# Substitutions in a minibinder against a stress-response A/B barrel protein

The binder covered a surface where helices met neighbouring strands, mixing hydrophobic and charged side chains. This surface belonged to a stress-response A/B barrel domain-containing protein from Nautiliaceae.

Target sequence: MIKHVVIFKTQKNAPLNEFKKRIEDLKIYIKEIKSIEVGIDIRFDKNPSDFCVITKVENIKDLEIYATHPKHLEVIEFIKPYIKERCVVDYEK

Starting minibinder, 93 residues: GLSDKEIEELEKKLIKIFPKSFKPFIKKALEKLKDSEMSEEQRKILEKAIKLALKGNPEKIRLSLIYVMIDAYFDIDSARRALEKLEELVKSQ

This is the structural model for those sequences.
């Protein structure tokens, strides 16, 4: 199993609850997603990240399919105007 | 930027890096090279990444190329970091 973890910093006005809905709904369309979860920051630190996405897939080939999937690309286009920074880590579980 | 003919030639080469099912993703990425909405710096990073990946072993560099292609949508620093990892992979091959 591969965990794909992405941490985002956003513009102040980003509609984070709408991001959560659209991102988690990807599981409906992308069968390679074993699980997907969006976490929204609750602490508001000095230099916070605003939300994260944790996606579980079977293997590297499934991660490639997820990353390039048309529904995933639609979500990217929706969130893009609000994103300031993005960090990614992929690891085996 | 790249001419329509140059884009078509790159597409033919990139199909060898990806399974055939990824052709829509390849086409979208190449259309971005012509898109005026992408910053000049992001476009240069994407163009360099595509040309560099054509020199690499497809199985070893495909995920890294996907990340450069996606990160160019978000911000220049993410795209540069992804490009650096791709460069290291190609050099090690």

All structures and effects on binding came from computational prediction, not measurement. Each design carried one substitution and was compared with the reference, the best design up to that point.

## F74Q

F74Q presumably made the binder inferior to the reference, here the starting design. Phe74, on binder helix 4, had packed against target Ile76, Ile79, Lys80, Ile83 and Arg86. With glutamine, the complex could not be modelled reliably, suggesting that this largely hydrophobic patch needed a large nonpolar partner.

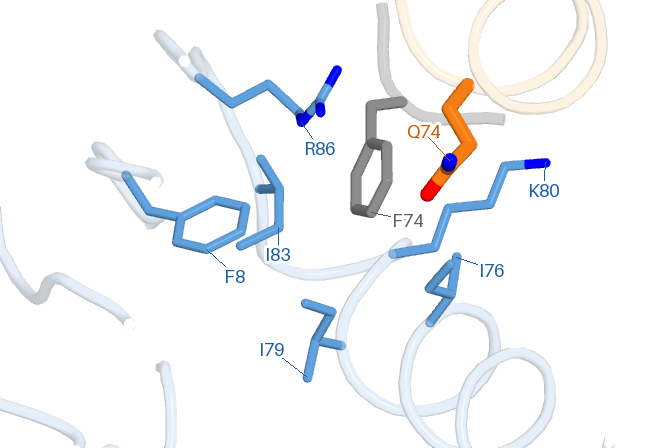
F74Q near target Phe8, Ile76, Ile79, Lys80, Ile83 and Arg86, with the old side chain gray, the new one orange and target residues blue. These views use one predicted model apiece and draw its polar contacts as dashes; the discussion ignores those that don't recur across predictions.

## A82S

Upon A82S, the complex was predicted to form more readily, and this design became the reference. Neither residue at this helix 5 position consistently touched the target, so the effect was probably indirect. Binder Tyr67 gained packing on target Val88 and binder Arg81 a salt bridge to target Glu85, while binder Leu63 left target Ile60.

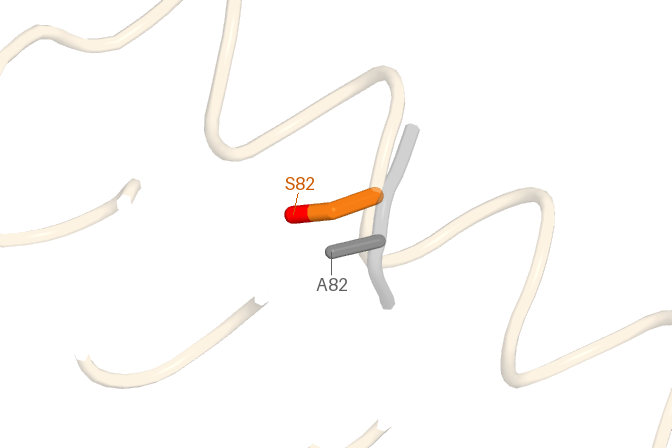
A82S, with no target residue close enough to draw.

## Y67F

The Y67F variant was modelled as a weaker binder than the reference. Tyr67, on helix 4, had hydrogen-bonded to target His4 and Asp90 and packed against both and Val88. Phenylalanine, lacking the hydroxyl, kept only the His4 and Asp90 packing, and binder Arg81 lost its salt bridge. The ring alone seemed insufficient.

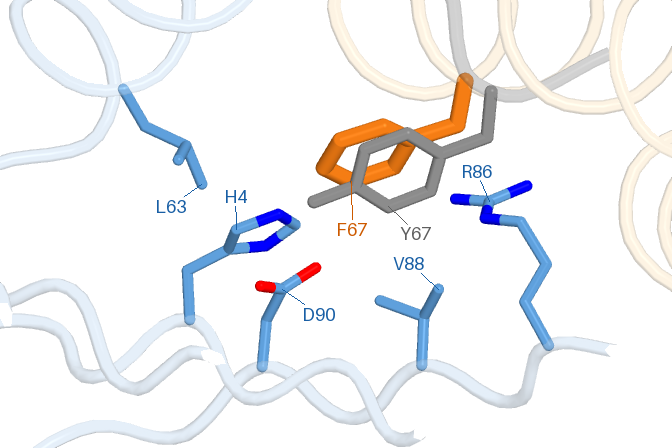
Y67F among target His4, Leu63, Arg86, Val88 and Asp90.

## D75V

The D75V form was expected to grip the target less tightly. Asp75, in the loop after helix 4, had only grazed target Lys84 and Glu85. Valine packed against Lys84, but the salt bridge from binder Arg81 to Glu85 disappeared, perhaps outweighing that gain.

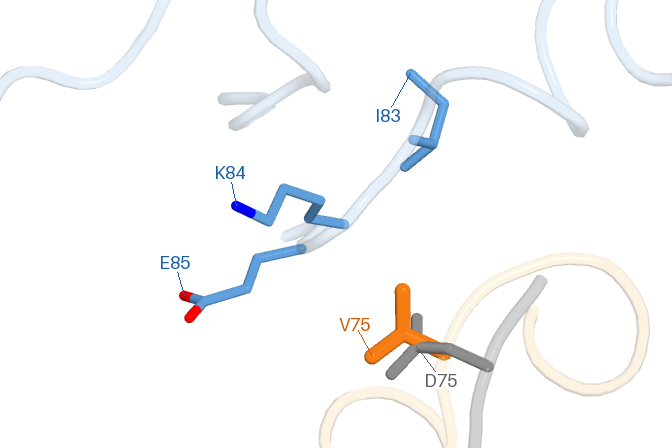
D75V beside target Ile83, Lys84 and Glu85.

## L63F

According to the prediction, L63F made the binder far worse at holding the target. The binder's Leu63, on helix 4, had rested against the target's own Leu63 and Glu64. Phenylalanine gave no dependable binding arrangement, possibly because its rigid ring was too bulky for the space.

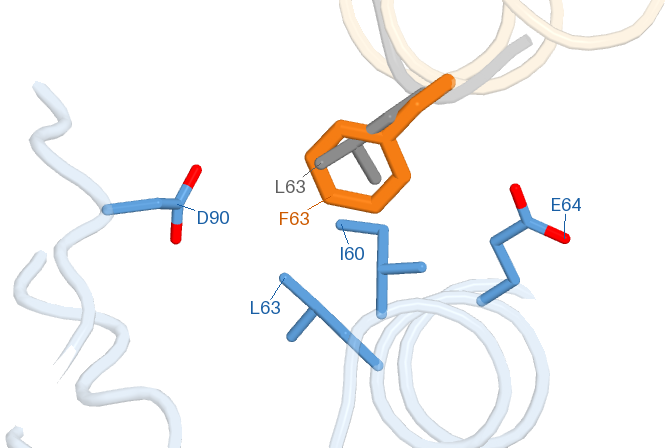
L63F facing target Ile60, Leu63, Glu64 and Asp90.

## L10Y

Predicted affinity improved with L10Y, which joined A82S in the reference. Neither residue at this helix 1 position made lasting target contact. Elsewhere, binder Leu63 regained target Ile60, binder Ile70 packed on target Arg86, and binder Arg81 hydrogen-bonded to the Arg86 backbone. The contacts did not reveal how tyrosine caused these shifts.

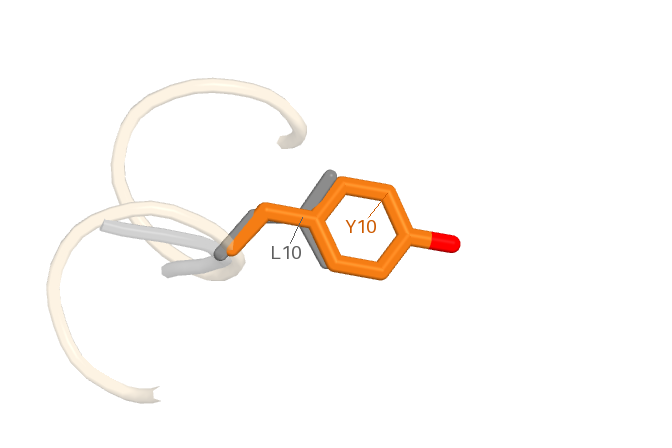
L10Y, with no target residue within drawing range.

## Y67L

As a partner for the target, Y67L was presumably inferior to the reference. Leucine only brushed target His4, Arg86, Val88 and Asp90, giving up tyrosine's hydrogen bonds and close packing. Binder Ile70 also left Arg86, and binder Tyr73 lost a backbone hydrogen bond with target Lys80. Hydrophobicity apparently could not replace tyrosine's reach and hydroxyl.

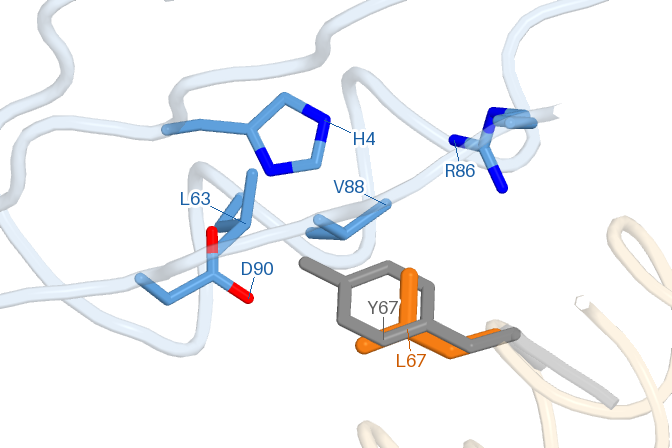
Y67L near target His4, Leu63, Arg86, Val88 and Asp90.

## I70L

With I70L, the modelled complex formed far less readily. Ile70, on helix 4, had packed on target Ile76 and Arg86; leucine kept Ile76 but exchanged Arg86 for Ala67. Binder Arg81 also lost its hold on target Glu85 and the Arg86 backbone. Since these isomers differ in where they branch, shape probably mattered here.

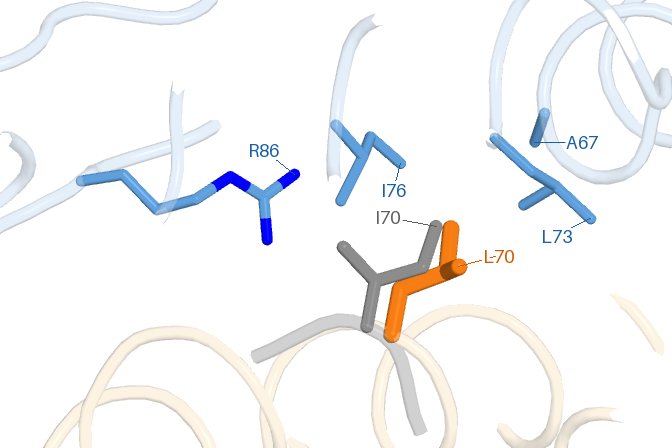
I70L amid target Ala67, Leu73, Ile76 and Arg86.

## Y67R

Built from the reference, Y67R was predicted to be a much weaker binder. Arginine formed a salt bridge with target Asp90 but lost tyrosine's contacts with His4 and Val88. Binder Leu63, Ile70 and Arg81 also shed packing. Pairing charges did not appear to compensate for the missing ring and hydroxyl.

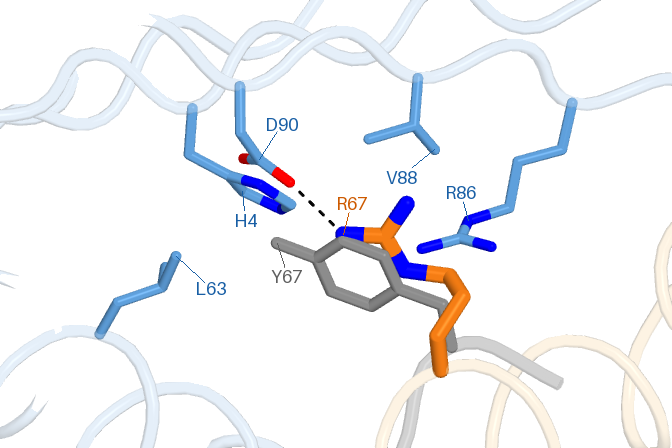
Y67R alongside target His4, Leu63, Arg86, Val88 and Asp90.

## F22M

The F22M form gripped the target more tightly in the model and was carried into the reference. At this loop position, both residues packed on target Glu64, Ile65 and Thr68, while binder Leu63 again lost target Ile60. Flexible methionine may have fitted the helix surface better, but the contacts did not explain the gain.

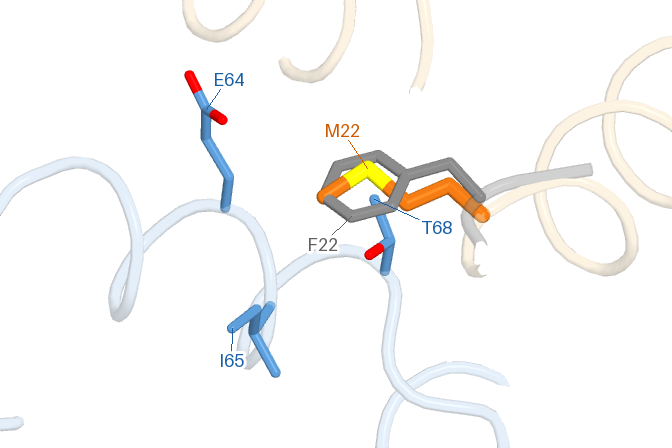
F22M against target Glu64, Ile65 and Thr68.

## Y73A

The prediction made Y73A worse at holding the target. Tyr73, on helix 4, had covered target Ile76, Glu77 and Lys80, making a backbone hydrogen bond with Lys80. Alanine scarcely reached Lys80. Binder Phe74 lost its packing on target Phe8 and its own backbone bond with Lys80, and binder Lys32 came near that like-charged lysine. The ring likely both covered the helix and steadied its neighbour.

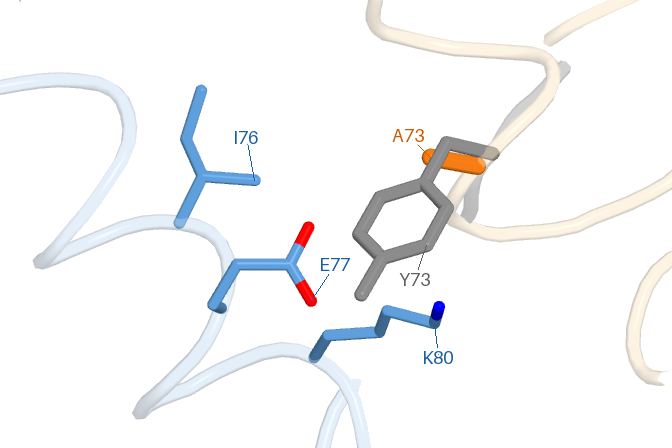
Y73A opposite target Ile76, Glu77 and Lys80.

## R81W

Computed affinity was severely compromised by R81W. Arg81, on helix 5, had packed and formed a salt bridge with target Glu85 while hydrogen-bonding to the Arg86 backbone. Tryptophan made no persistent contact, and binder Tyr67 came away from target His4 and Val88. This strand seemed to suit a long, positive hydrogen-bond donor.

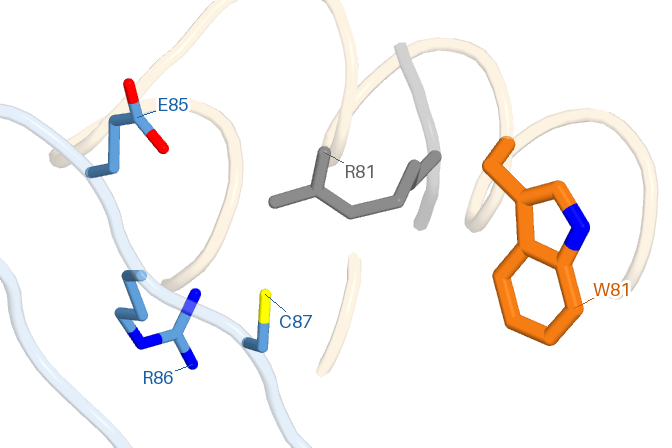
R81W by target Glu85, Arg86 and Cys87.

## R62A

R62A presumably left the binder far inferior to the reference. Arg62, on helix 4, had lain against target Glu64 in a salt bridge, whereas alanine hardly touched it. Binder Met22 also lost its packing on target Glu64, Ile65 and Thr68, suggesting that the charge pair helped seat the loop.

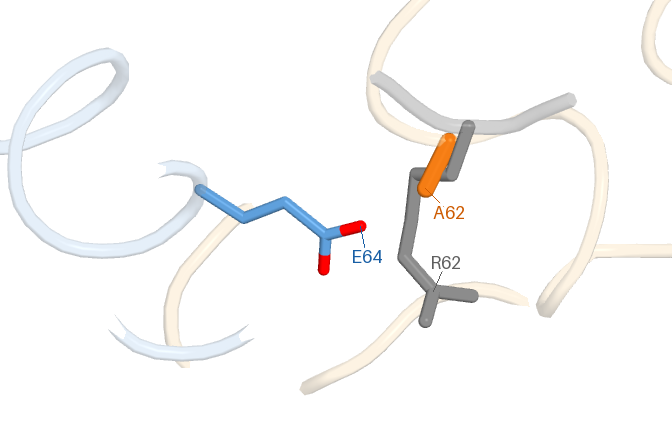
R62A across from target Glu64.

## K28F

Upon K28F, complex formation was predicted to be more favorable, and the reference took on this substitution. Lys28, on helix 2, had made only glancing contact with target Leu73 in the preceding reference. Phenylalanine packed against both Leu73 and Glu77, probably covering nonpolar surface that the charged lysine had used poorly.

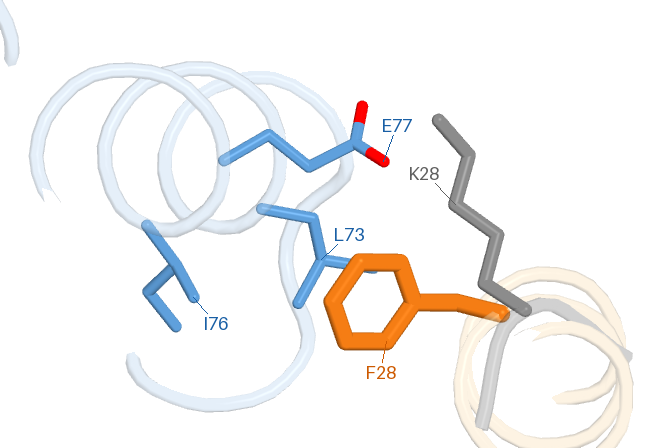
K28F next to target Leu73, Ile76 and Glu77.

## E59A

The E59A variant was modelled as neither appreciably stronger nor weaker, so the reference kept Glu59. Neither side chain at this helix 4 position engaged the target consistently, which fitted the lack of a clear effect.

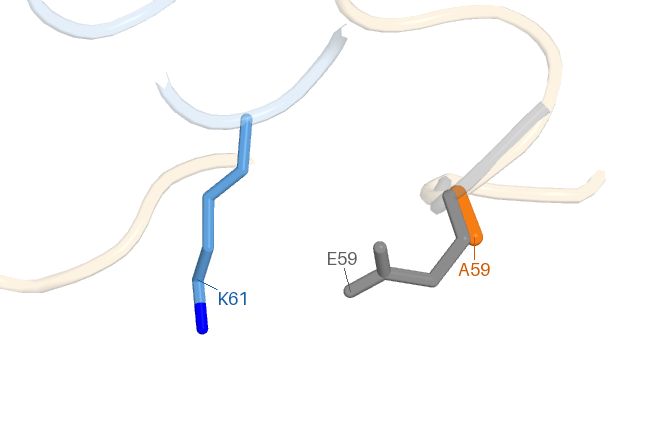
E59A near target Lys61.

## Y67E

The Y67E form was predicted to hold the target less tightly. Glutamate gave up tyrosine's contacts with target His4 and Val88 and put a negative charge near Asp90, probably causing repulsion. Binder Pro24, Leu63 and Ile70 found new contacts, but Ile70 left target Arg86, and binder Tyr73 and Phe74 lost their backbone bonds with target Lys80. Like the other replacements here, glutamate lacked tyrosine's combination of ring and hydroxyl.

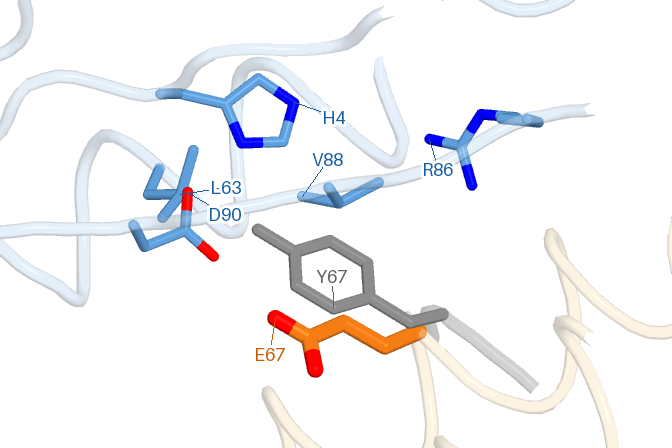
Y67E surrounded by target His4, Leu63, Arg86, Val88 and Asp90.

## The resulting design

The best design combined A82S, L10Y, F22M and K28F. It was predicted to bind far better than the start, and its interface was modelled with confidence.

Final sequence: GLSDKEIEEYEKKLIKIFPKSMKPFIKFALEKLKDSEMSEEQRKILEKAIKLALKGNPEKIRLSLIYVMIDAYFDIDSARRSLEKLEELVKSQ

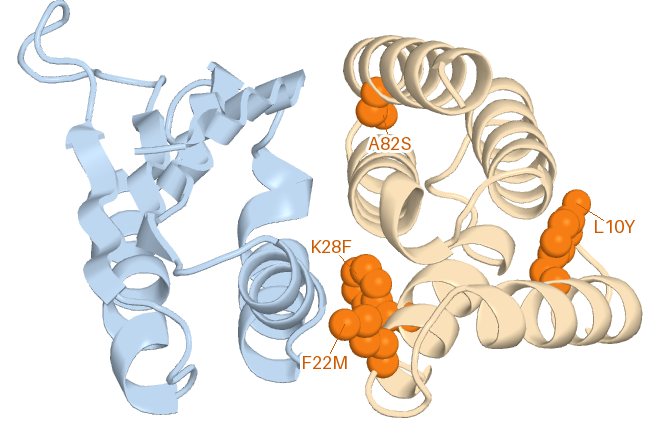
The final complex, with the target pale blue, the binder pale orange and side chains differing from the start as orange spheres.

## What this target wants from a binder

Along the target's helices, the predictions favored well-fitted hydrophobic side chains on binder helix 4: leucine at 63, isoleucine at 70, and aromatics at 73 and 74 around target Ile76 and Lys80. Beside these, they preferred methionine at binder position 22, against target Glu64, Ile65 and Thr68, and phenylalanine at 28, over target Leu73.

Specific polar partners were also favored: binder Arg62 for target Glu64, binder Arg81 for target Glu85 and the Arg86 backbone, and binder Tyr67 for target His4 and Asp90. Away from the interface, Tyr10 and Ser82 helped for unclear reasons.

The predictions argued against removing those arginines, replacing Tyr67 even with phenylalanine, adding bulk at 63, moving the branch at 70, truncating 73, making 74 polar or putting valine at 75. A new local contact was not enough when established contacts elsewhere gave way.